The target is a bacterial pyridoxamine 5'-phosphate oxidase N-terminal domain-containing protein.

Target sequence: MTDSDAAAAPGPPGPPGPMTTEEMEIFLAGGEVCRVSCLDDDGWPYAAPVWHEYSDGGFYLVGREESQWAIYMSRNPSTFICIDTVAVPQKVLVKGAAEVIERPNVGGKWVEIARRMSVRYLGEDGPKYLEPSLSDPRWLIFIRPKTIKTWRGNFSRLQ

Starting nanobody, numbered sequentially along the chain: QVQLVESGGGLVQAGDSLRLSCAASGRPVSTYSMGWFRQALGKEREFVAVIMPKTGNTYYTDSVKGRFTISRDNAKNTVYLQMNSLKPEDTAVYYCARREPGDDDGDPIGGRYDYWGQGTQVTVSS

Predicted starting complex, target first:
């Protein structure tokens, strides 16, 4: 049995509680932006809304050469990711460590990841928004989870 | 209001060097991403080099790495492309271009180069 609609729809409703691995993967394949946090040079939290791709057991992030969050992660790998929705209460909370896969470059591994992100976040026309700037250097960063906490709930208990 | 004017092109032989200049009017070139692009006859325009505003870091297309150097002179508001060890395949019209820098963007979607010079011809004969 194949689930041809898994990427386009909210996951099926289930009882409140931790997500299964499949439920988490469906959620992470959707269009929700992650809130990534890192530490600035003075040790204060810094957070940014960032596009992500979950694969290989962790989170790929593609940063512009100037992106302050990528620069901070290159200096201190301690990070945390929050991804959530309100309409169907769901969250994925990740304590992780940033690994710089590629420092800023033009034409590196980030290109295909960014192309997939553009489709996932912007639809099938996404790549046409990316293509004009492929000459801009990008970081490729991988967040390796140390822990993952998940929750799926619903508002039915509020009635 | 912004003008980018390239100069320094010409006809040279393989192995020679040339230095292209891009004189900018308006705000300092150090506040923008400044790039060189080239277009050979019958081909699409391609990226050659960029210098970033905040870091001053430079990046190049693979075919020119080690041979070309982008730089800037902020006092003259000018960007340069030093082209060494020129090859016939470097023959093209070379364009200077300017793009607004990104900031704490969380997406890989970059900005557009919104200002372009008129181009300067570089022809490399064997």
């Amino acid at each position: 049995m194949t689930d041809s609609d898994a990427a386009a729809a909210p996951g099926p409703p289930g009882p409140p509680g931790p997500m299964t691995t499949e439920e988490m993967e469906i959620f992470l394949a959707g269009g929700e932006v992650c809130r990534v946090s890192c530490l600035d040079d003075d040790g204060w939290p810094y957070a940014a809304p960032v596009w992500h791709e979950y694969s290989d057991g962790g989170f790929y992030l593609v940063g512009r050469e100037e992106s302050q969050w990528a620069i901070y992660m290159s200096r201190n790998p301690s990070t945390f990711i929050c991804i959530d929705t309100v309409a169907v209460p769901q969250k994925v909370l990740v304590k992780g460590a940033a690994e710089v896969i590629e420092r800023p470059n033009v034409g590196g591994k980030w290109v295909e990841i960014a192309r997939r992100m553009s489709v996932r976040y912007l639809g099938e026309d996404g790549p046409k928004y990316l293509e004009p700037s492929l000459s801009d250097p990008r970081w490729l960063i991988f967040i390796r989870p140390k822990t993952i906490k998940t929750w799926r709930g619903n508002f039915s208990r509020l009635q | 209001q912004v003008q980018l004017v390239e100069s320094g092109g010409g006809l040279v032989q393989a192995g020679d060097s040339l230095r292209l200049s891009c004189a900018a009017s308006g705000r300092p070139v150090s506040t923008y991403s400044m790039g060189w692009f080239r277009q050979a006859l019958g081909k699409e325009r391609e990226f050659v080099a960029v210098i970033m505003p905040k870091t001053g870091n430079t990046y190049y297309t693979d075919s020119v790495k080690g041979r070309f150097t982008i730089s800037r002179d902020n006092a003259k508001n000018t960007v340069y492309l030093q082209m060494n060890s020129l090859k016939p395949e470097d023959t093209a019209v070379y364009y200077c271009a300017r793009r607004e820098p990104g900031d704490d963007d969380g997406d890989p979607i970059g900005g557009r180069y919104d200002y372009w010079g008129q181009g300067t011809q570089v022809t490399v004969s064997s």

Every structure and every change in binding here is a computer prediction, and none has been measured.

We begin with two substitutions in the nanobody, Met52 to Ile and Tyr113 to His. Met52, in CDR2, rests against the target's Glu65 and Pro137, while Tyr113, in CDR3, grazes its Ser135 and Asp136. The prediction shows no real change, so the starting design remains the current lead. Ile52 keeps methionine's partners and His113 stays peripheral, which suggests that a similar hydrophobic side chain can serve at 52.

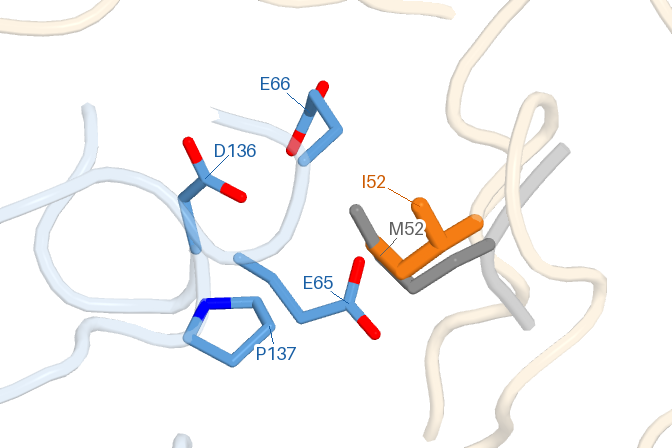
Met52 to Ile, with the old side chain gray, the new one orange, and the target's Glu65 and Pro137 among the residues in blue. Only one of the repeated predictions is pictured each time, with dashes for its possible hydrogen bonds; the text follows the consensus of the predictions, so the two can differ.

Next, Gly110 and Arg112 in CDR3 both go to Tyr. The glycine lightly brushes the target's Arg64, Ser133, Asp136 and Arg138, and the arginine just reaches its Pro132. This candidate comes out level in the prediction and is set aside. Tyr110 packs against those neighbors and hydrogen-bonds to the target's Glu66 and Glu65 backbone, and Tyr112 settles on Pro132. But the nanobody's Asp105 loses backbone hydrogen bonds, so gains and losses may cancel.

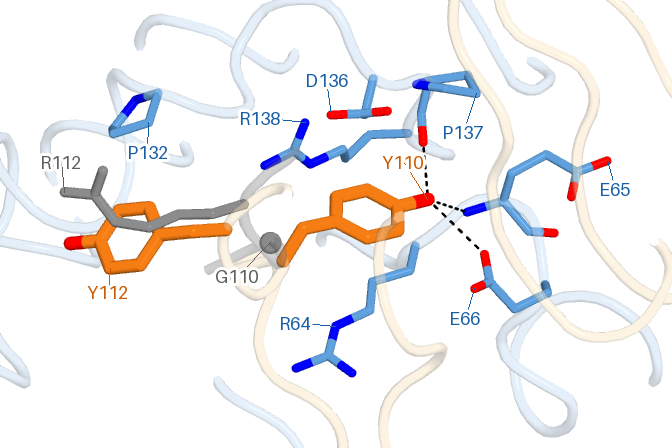
Gly110 to Tyr and Arg112 to Tyr, near the target's Arg64, Glu66, Pro132 and Arg138.

Now take Met52 to Tyr with Asp107 to Ile. Met52 lies on the target's Glu65 and Pro137, and Asp107, in CDR3, leans on its Trp51 and forms a salt bridge with its Arg64. The result is a large predicted loss, with no reliable binding pose. Isoleucine cannot make that salt bridge, and tyrosine may crowd position 52. Either could be responsible.

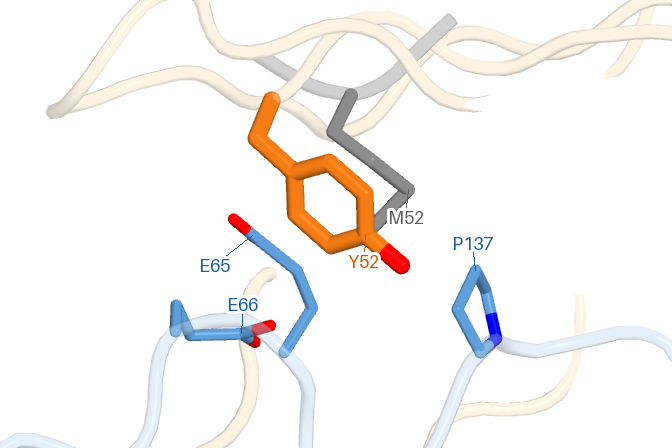
Met52 to Tyr, beside the target's Glu65, Glu66 and Pro137.

The following candidate pairs Tyr59 to Asn with Asp107 to Trp, again replacing the partner of the target's Arg64. Tyr59, in CDR2, hydrogen-bonds to the target's Glu65 and lies across its Pro104, Asn105 and Pro137. The pair is computed to be strongly unfavorable, and the nanobody cannot be placed with confidence. Giving up both a broad aromatic contact and a charge pair is a plausible cause.

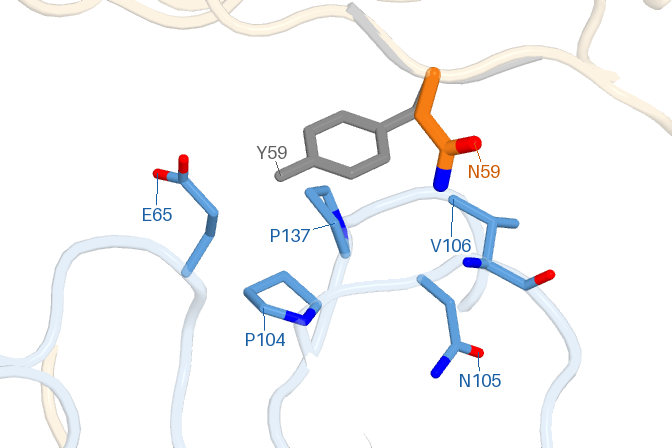
Tyr59 to Asn, overlaid on the earlier pose by the target's Glu65, Pro104 and Pro137.

Consider Arg99 to Met together with Arg112 to Tyr. Arg99, in CDR3, makes a salt bridge with the target's Asp136, and Arg112 skims its Pro132. By the score, this is a tie with the current lead, which stays. Met99 still packs on Asp136 and Tyr112 hardly engages, while hydrogen bonds reshuffle elsewhere in CDR3. That salt bridge therefore looks dispensable here.

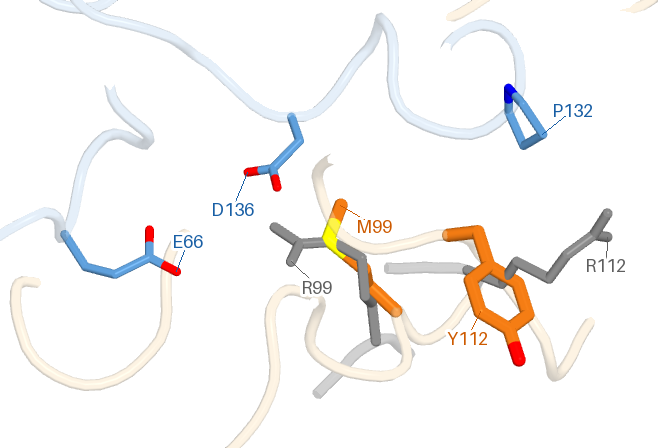
Arg99 to Met and Arg112 to Tyr, with the target's Glu66, Pro132 and Asp136.

Then come Ser33 to Arg in CDR1 and Val50 to Phe in CDR2. Ser33 has no lasting contact with the target, and Val50 only brushes its Ser135 and Pro137. The candidate comes out far behind in the prediction, without a dependable pose. Both replacements are much larger, so there may simply be too little room.

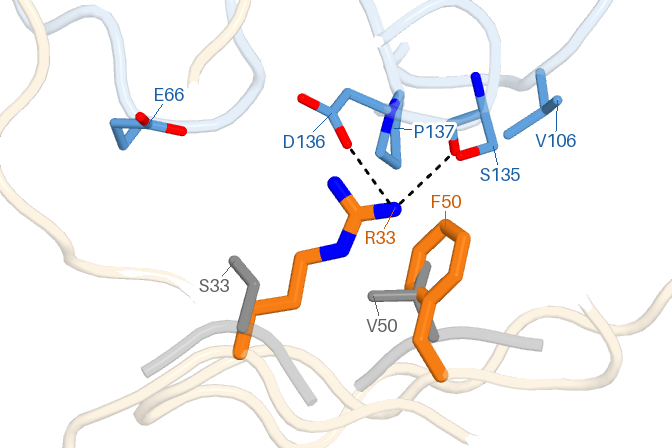
Ser33 to Arg and Val50 to Phe, near the target's Glu66, Ser135 and Pro137.

We turn to Pro108 to Asp and Ile109 to Gly, in CDR3. The proline packs against the target's Trp51, Val62, Ala114 and Met117, and its backbone hydrogen-bonds to Arg138. The isoleucine touches the target's Trp51, Leu122, Tyr129 and Leu130. This is a predicted gain, and it becomes the current lead. Asp108 forms a salt bridge with the target's Arg64, Gly109 makes only faint contact, and the nanobody's Asp105 takes over from Asp104 in bonding to the target's Tyr46. The new charge pair or a freer loop may help, though the contacts do not fully explain a gain with so much hydrophobic packing gone.

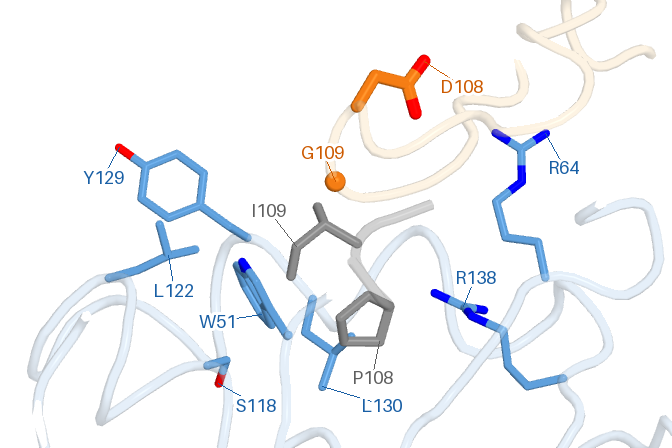
Pro108 to Asp and Ile109 to Gly, among the target's Trp51, Arg64, Tyr129 and Leu130.

On this background, we try Arg99 to His and Gly110 to Asn. Arg99 pairs with the target's Asp136 but also sits near its like-charged Arg64, and Gly110 grazes its Ser133 and Asp136. The candidate is far inferior by the score, and no convincing pose emerges. Since Met at 99 and Tyr at 110 were tolerated in the starting design, neither lost charge nor added bulk is an obvious explanation.

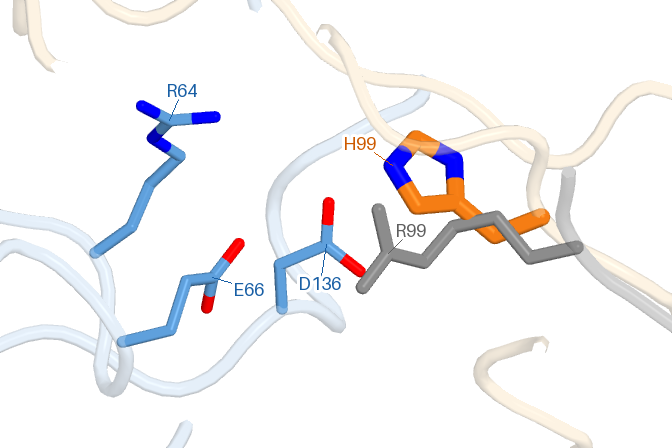
Arg99 to His, with the target's Arg64, Glu66 and Asp136.

Another candidate combines Tyr59 to Ile with Gly109 to Trp. Tyr59 supplies a hydrogen bond to the target's Glu65 and broad packing, whereas Gly109 scarcely reaches its Tyr129 and Ser133. Together they are computed to be unfavorable. Trp109 fills the hydrophobic pocket around the target's Trp51, Val62, Ala114 and Leu130, but Ile59 loses Glu65 and Asn105. The cost in CDR2 may outweigh anything the pocket returns.

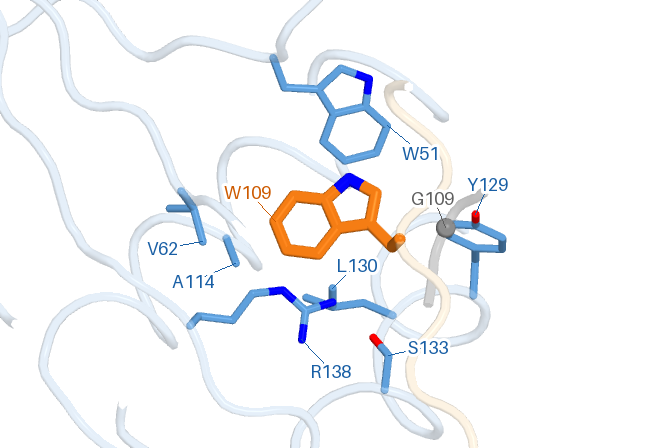
Gly109 to Trp, surrounded by the target's Trp51, Val62, Ala114 and Leu130.

Next are Asn57 to Lys in CDR2 and Asp103 to Trp in CDR3. Asn57 hydrogen-bonds to the target's Glu65, and Asp103 lies at the fringe of its Arg64. We see a large predicted loss and no trustworthy pose. Lysine might seem a natural partner for glutamate, but it may be too long here, and the bulky tryptophan could equally be to blame.

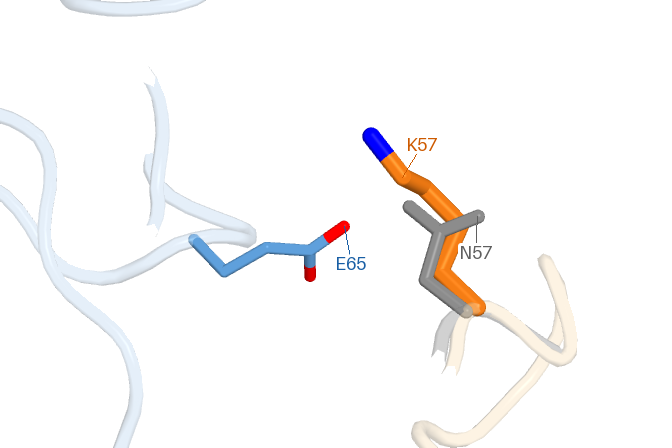
Asn57 to Lys, next to the target's Glu65.

Now Asp103 and Asp104 each become Ser. The first barely reaches the target's Arg64, and the second skims its Glu66, Ser67 and Gln68. The candidate comes out behind in the prediction. Neither serine holds a steady contact. The aspartates may contribute through loop shape or longer-range attraction to Arg64, which their light contacts would understate.

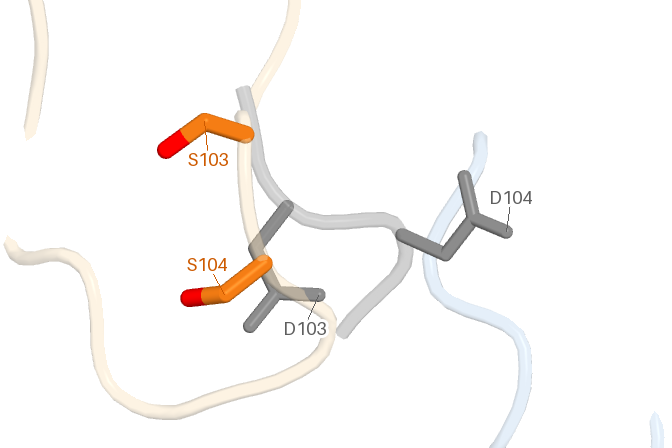
Asp103 to Ser and Asp104 to Ser, with the old binder overlaid on the new pose and no target residue close enough to draw.

Take Tyr32 to Phe with Gly109 to Phe. Tyr32, in CDR1, has no steady partner, and Gly109 lightly touches the target's Tyr129 and Ser133. This candidate is superior by the score, and both substitutions enter the current lead. Phe109 packs against the target's Trp51, Val62, Ala114, Leu130 and Arg138, and its backbone bonds to Ser133. Phe32 stays out of contact, so refilling the pocket, this time with Tyr59 intact, is the likelier reason, although the two are not tested separately.

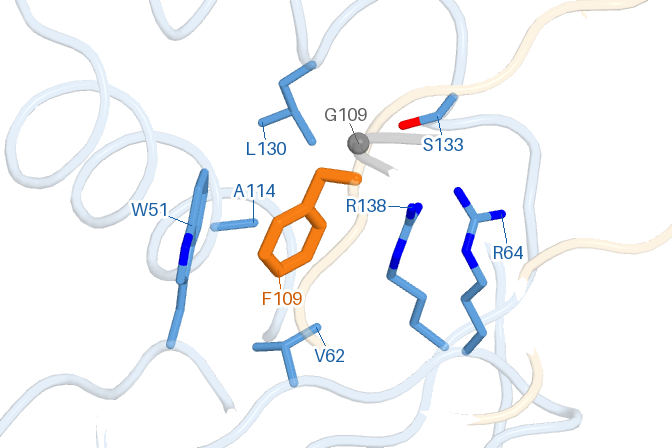
Gly109 to Phe, among the target's Trp51, Val62, Ala114, Leu130 and Arg138.

We then try Asn57 to Gln, at the hydrogen bond to the target's Glu65, and Asp103 to Tyr, at the edge of its Arg64. The outcome is a predicted loss. Gln57 only grazes Glu65, and Tyr103 finds no stable partner. Glutamine keeps the amide but adds a carbon, so precise reach may matter, though the missing aspartate could also contribute.

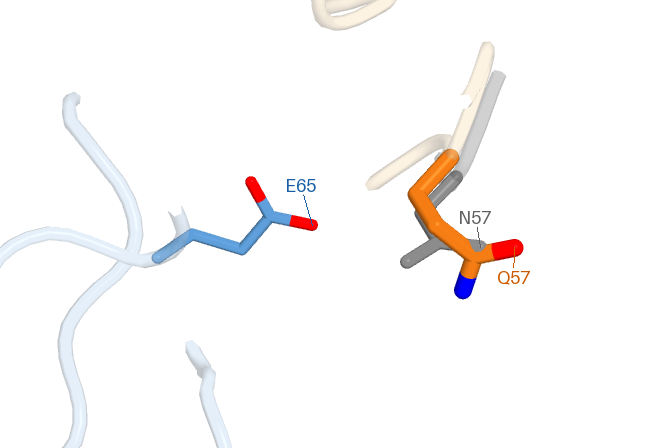
Asn57 to Gln, beside the target's Glu65.

Now we pair Asn57 to Thr with Arg99 to Leu, replacing the partners of the target's Glu65 and Asp136, respectively. This is computed to be highly unfavorable, and the pose is uncertain. Threonine may fall short of Glu65, and branched, nonpolar leucine may fit poorly beside Asp136.

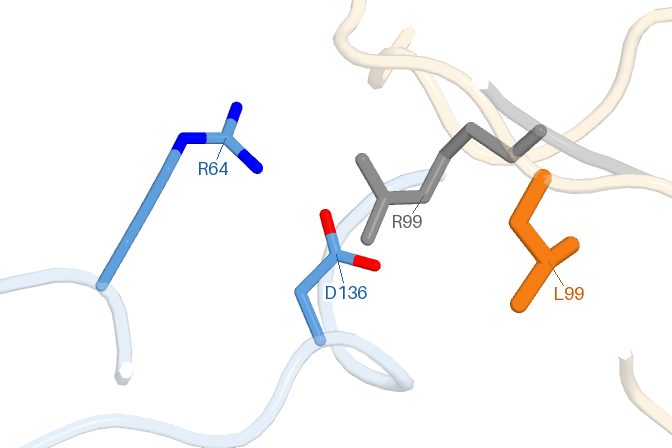
Arg99 to Leu, overlaid on the earlier pose by the target's Arg64 and Asp136.

Here are Val50 to Lys and Tyr59 to Ile. Val50 sits lightly against the target's Ser135 and Pro137, and Tyr59 bonds to its Glu65 while covering Pro104 and Pro137. The candidate falls far behind in the prediction, with no credible pose. Ile59 retained a pose earlier, so a long, charged side chain at 50 may add a penalty of its own.

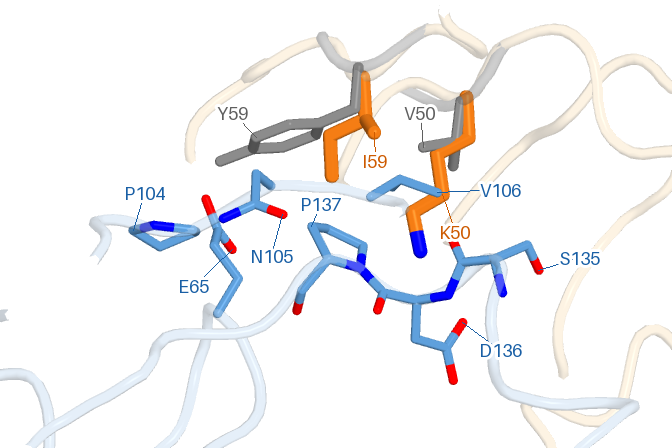
Val50 to Lys and Tyr59 to Ile, overlaid on the earlier pose near the target's Glu65, Ser135 and Pro137.

Consider Arg99 to Lys with Tyr113 to Pro. Arg99 bridges to the target's Asp136 close to its Arg64, and Tyr113 brushes its Ser135 and Asp136. The pair is computed to be favorable and becomes the current lead. Lys99 hydrogen-bonds to the side chain and backbone of the target's Ser135, while Pro113 just touches its Pro132. CDR2 also gains packing on the target's Glu66 and Pro137. Lysine may ease the repulsion from Arg64, and proline may steady the loop, but we cannot divide the credit.

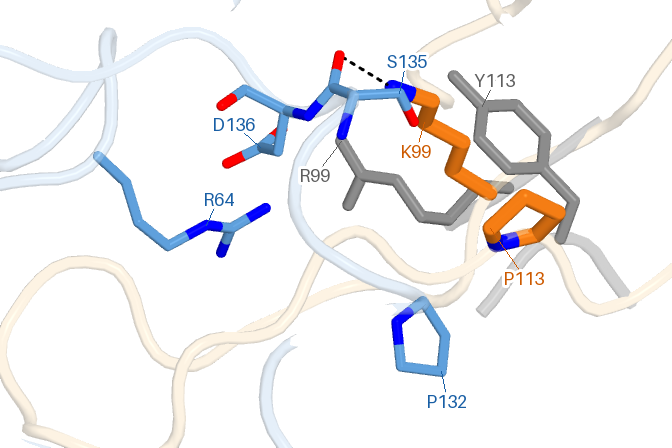
Arg99 to Lys and Tyr113 to Pro, with the target's Arg64, Pro132, Ser135 and Asp136.

That candidate is the best overall, carrying Phe32, Lys99, Asp108, Phe109 and Pro113. It has a confidently modelled interface and comes out far ahead of the start in the prediction.

Final sequence: QVQLVESGGGLVQAGDSLRLSCAASGRPVSTFSMGWFRQALGKEREFVAVIMPKTGNTYYTDSVKGRFTISRDNAKNTVYLQMNSLKPEDTAVYYCARKEPGDDDGDDFGGRPDYWGQGTQVTVSS

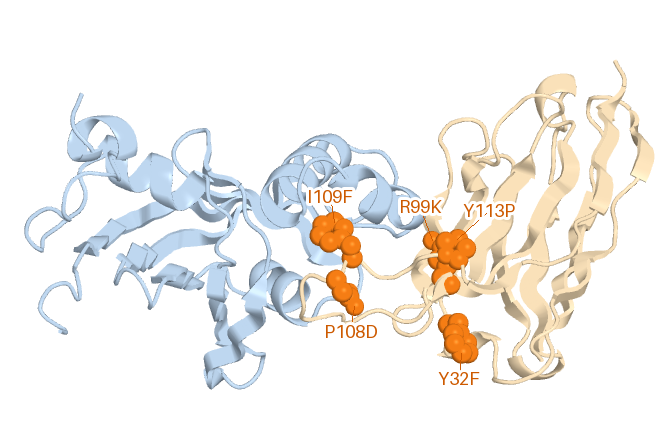
The final complex, with the target pale blue, the nanobody pale orange and the changed side chains as orange spheres.

So what does this target want? The predictions favor a polar grip on its Glu65 from the nanobody's Thr55, Asn57 and Tyr59, with hydrophobic Met52 and the Tyr59 ring against its Pro137. They favor Phe at 109, in the pocket lined by the target's Trp51, Ala114, Tyr129 and Leu130. They also favor an acidic CDR3: in the final model, Asp104 pairs with the target's Arg64, Asp105 bonds to its Tyr46, and Asp107 to its Trp51. The target's Ser135 is met by Lys99 and by the framework's Phe37 and Phe47.

The things to avoid, remembering that every substitution came with a partner, are replacing Asn57 or Tyr59, putting a large side chain at 50, trading Asp107 for a hydrophobic residue, and removing the aspartates at 103 and 104.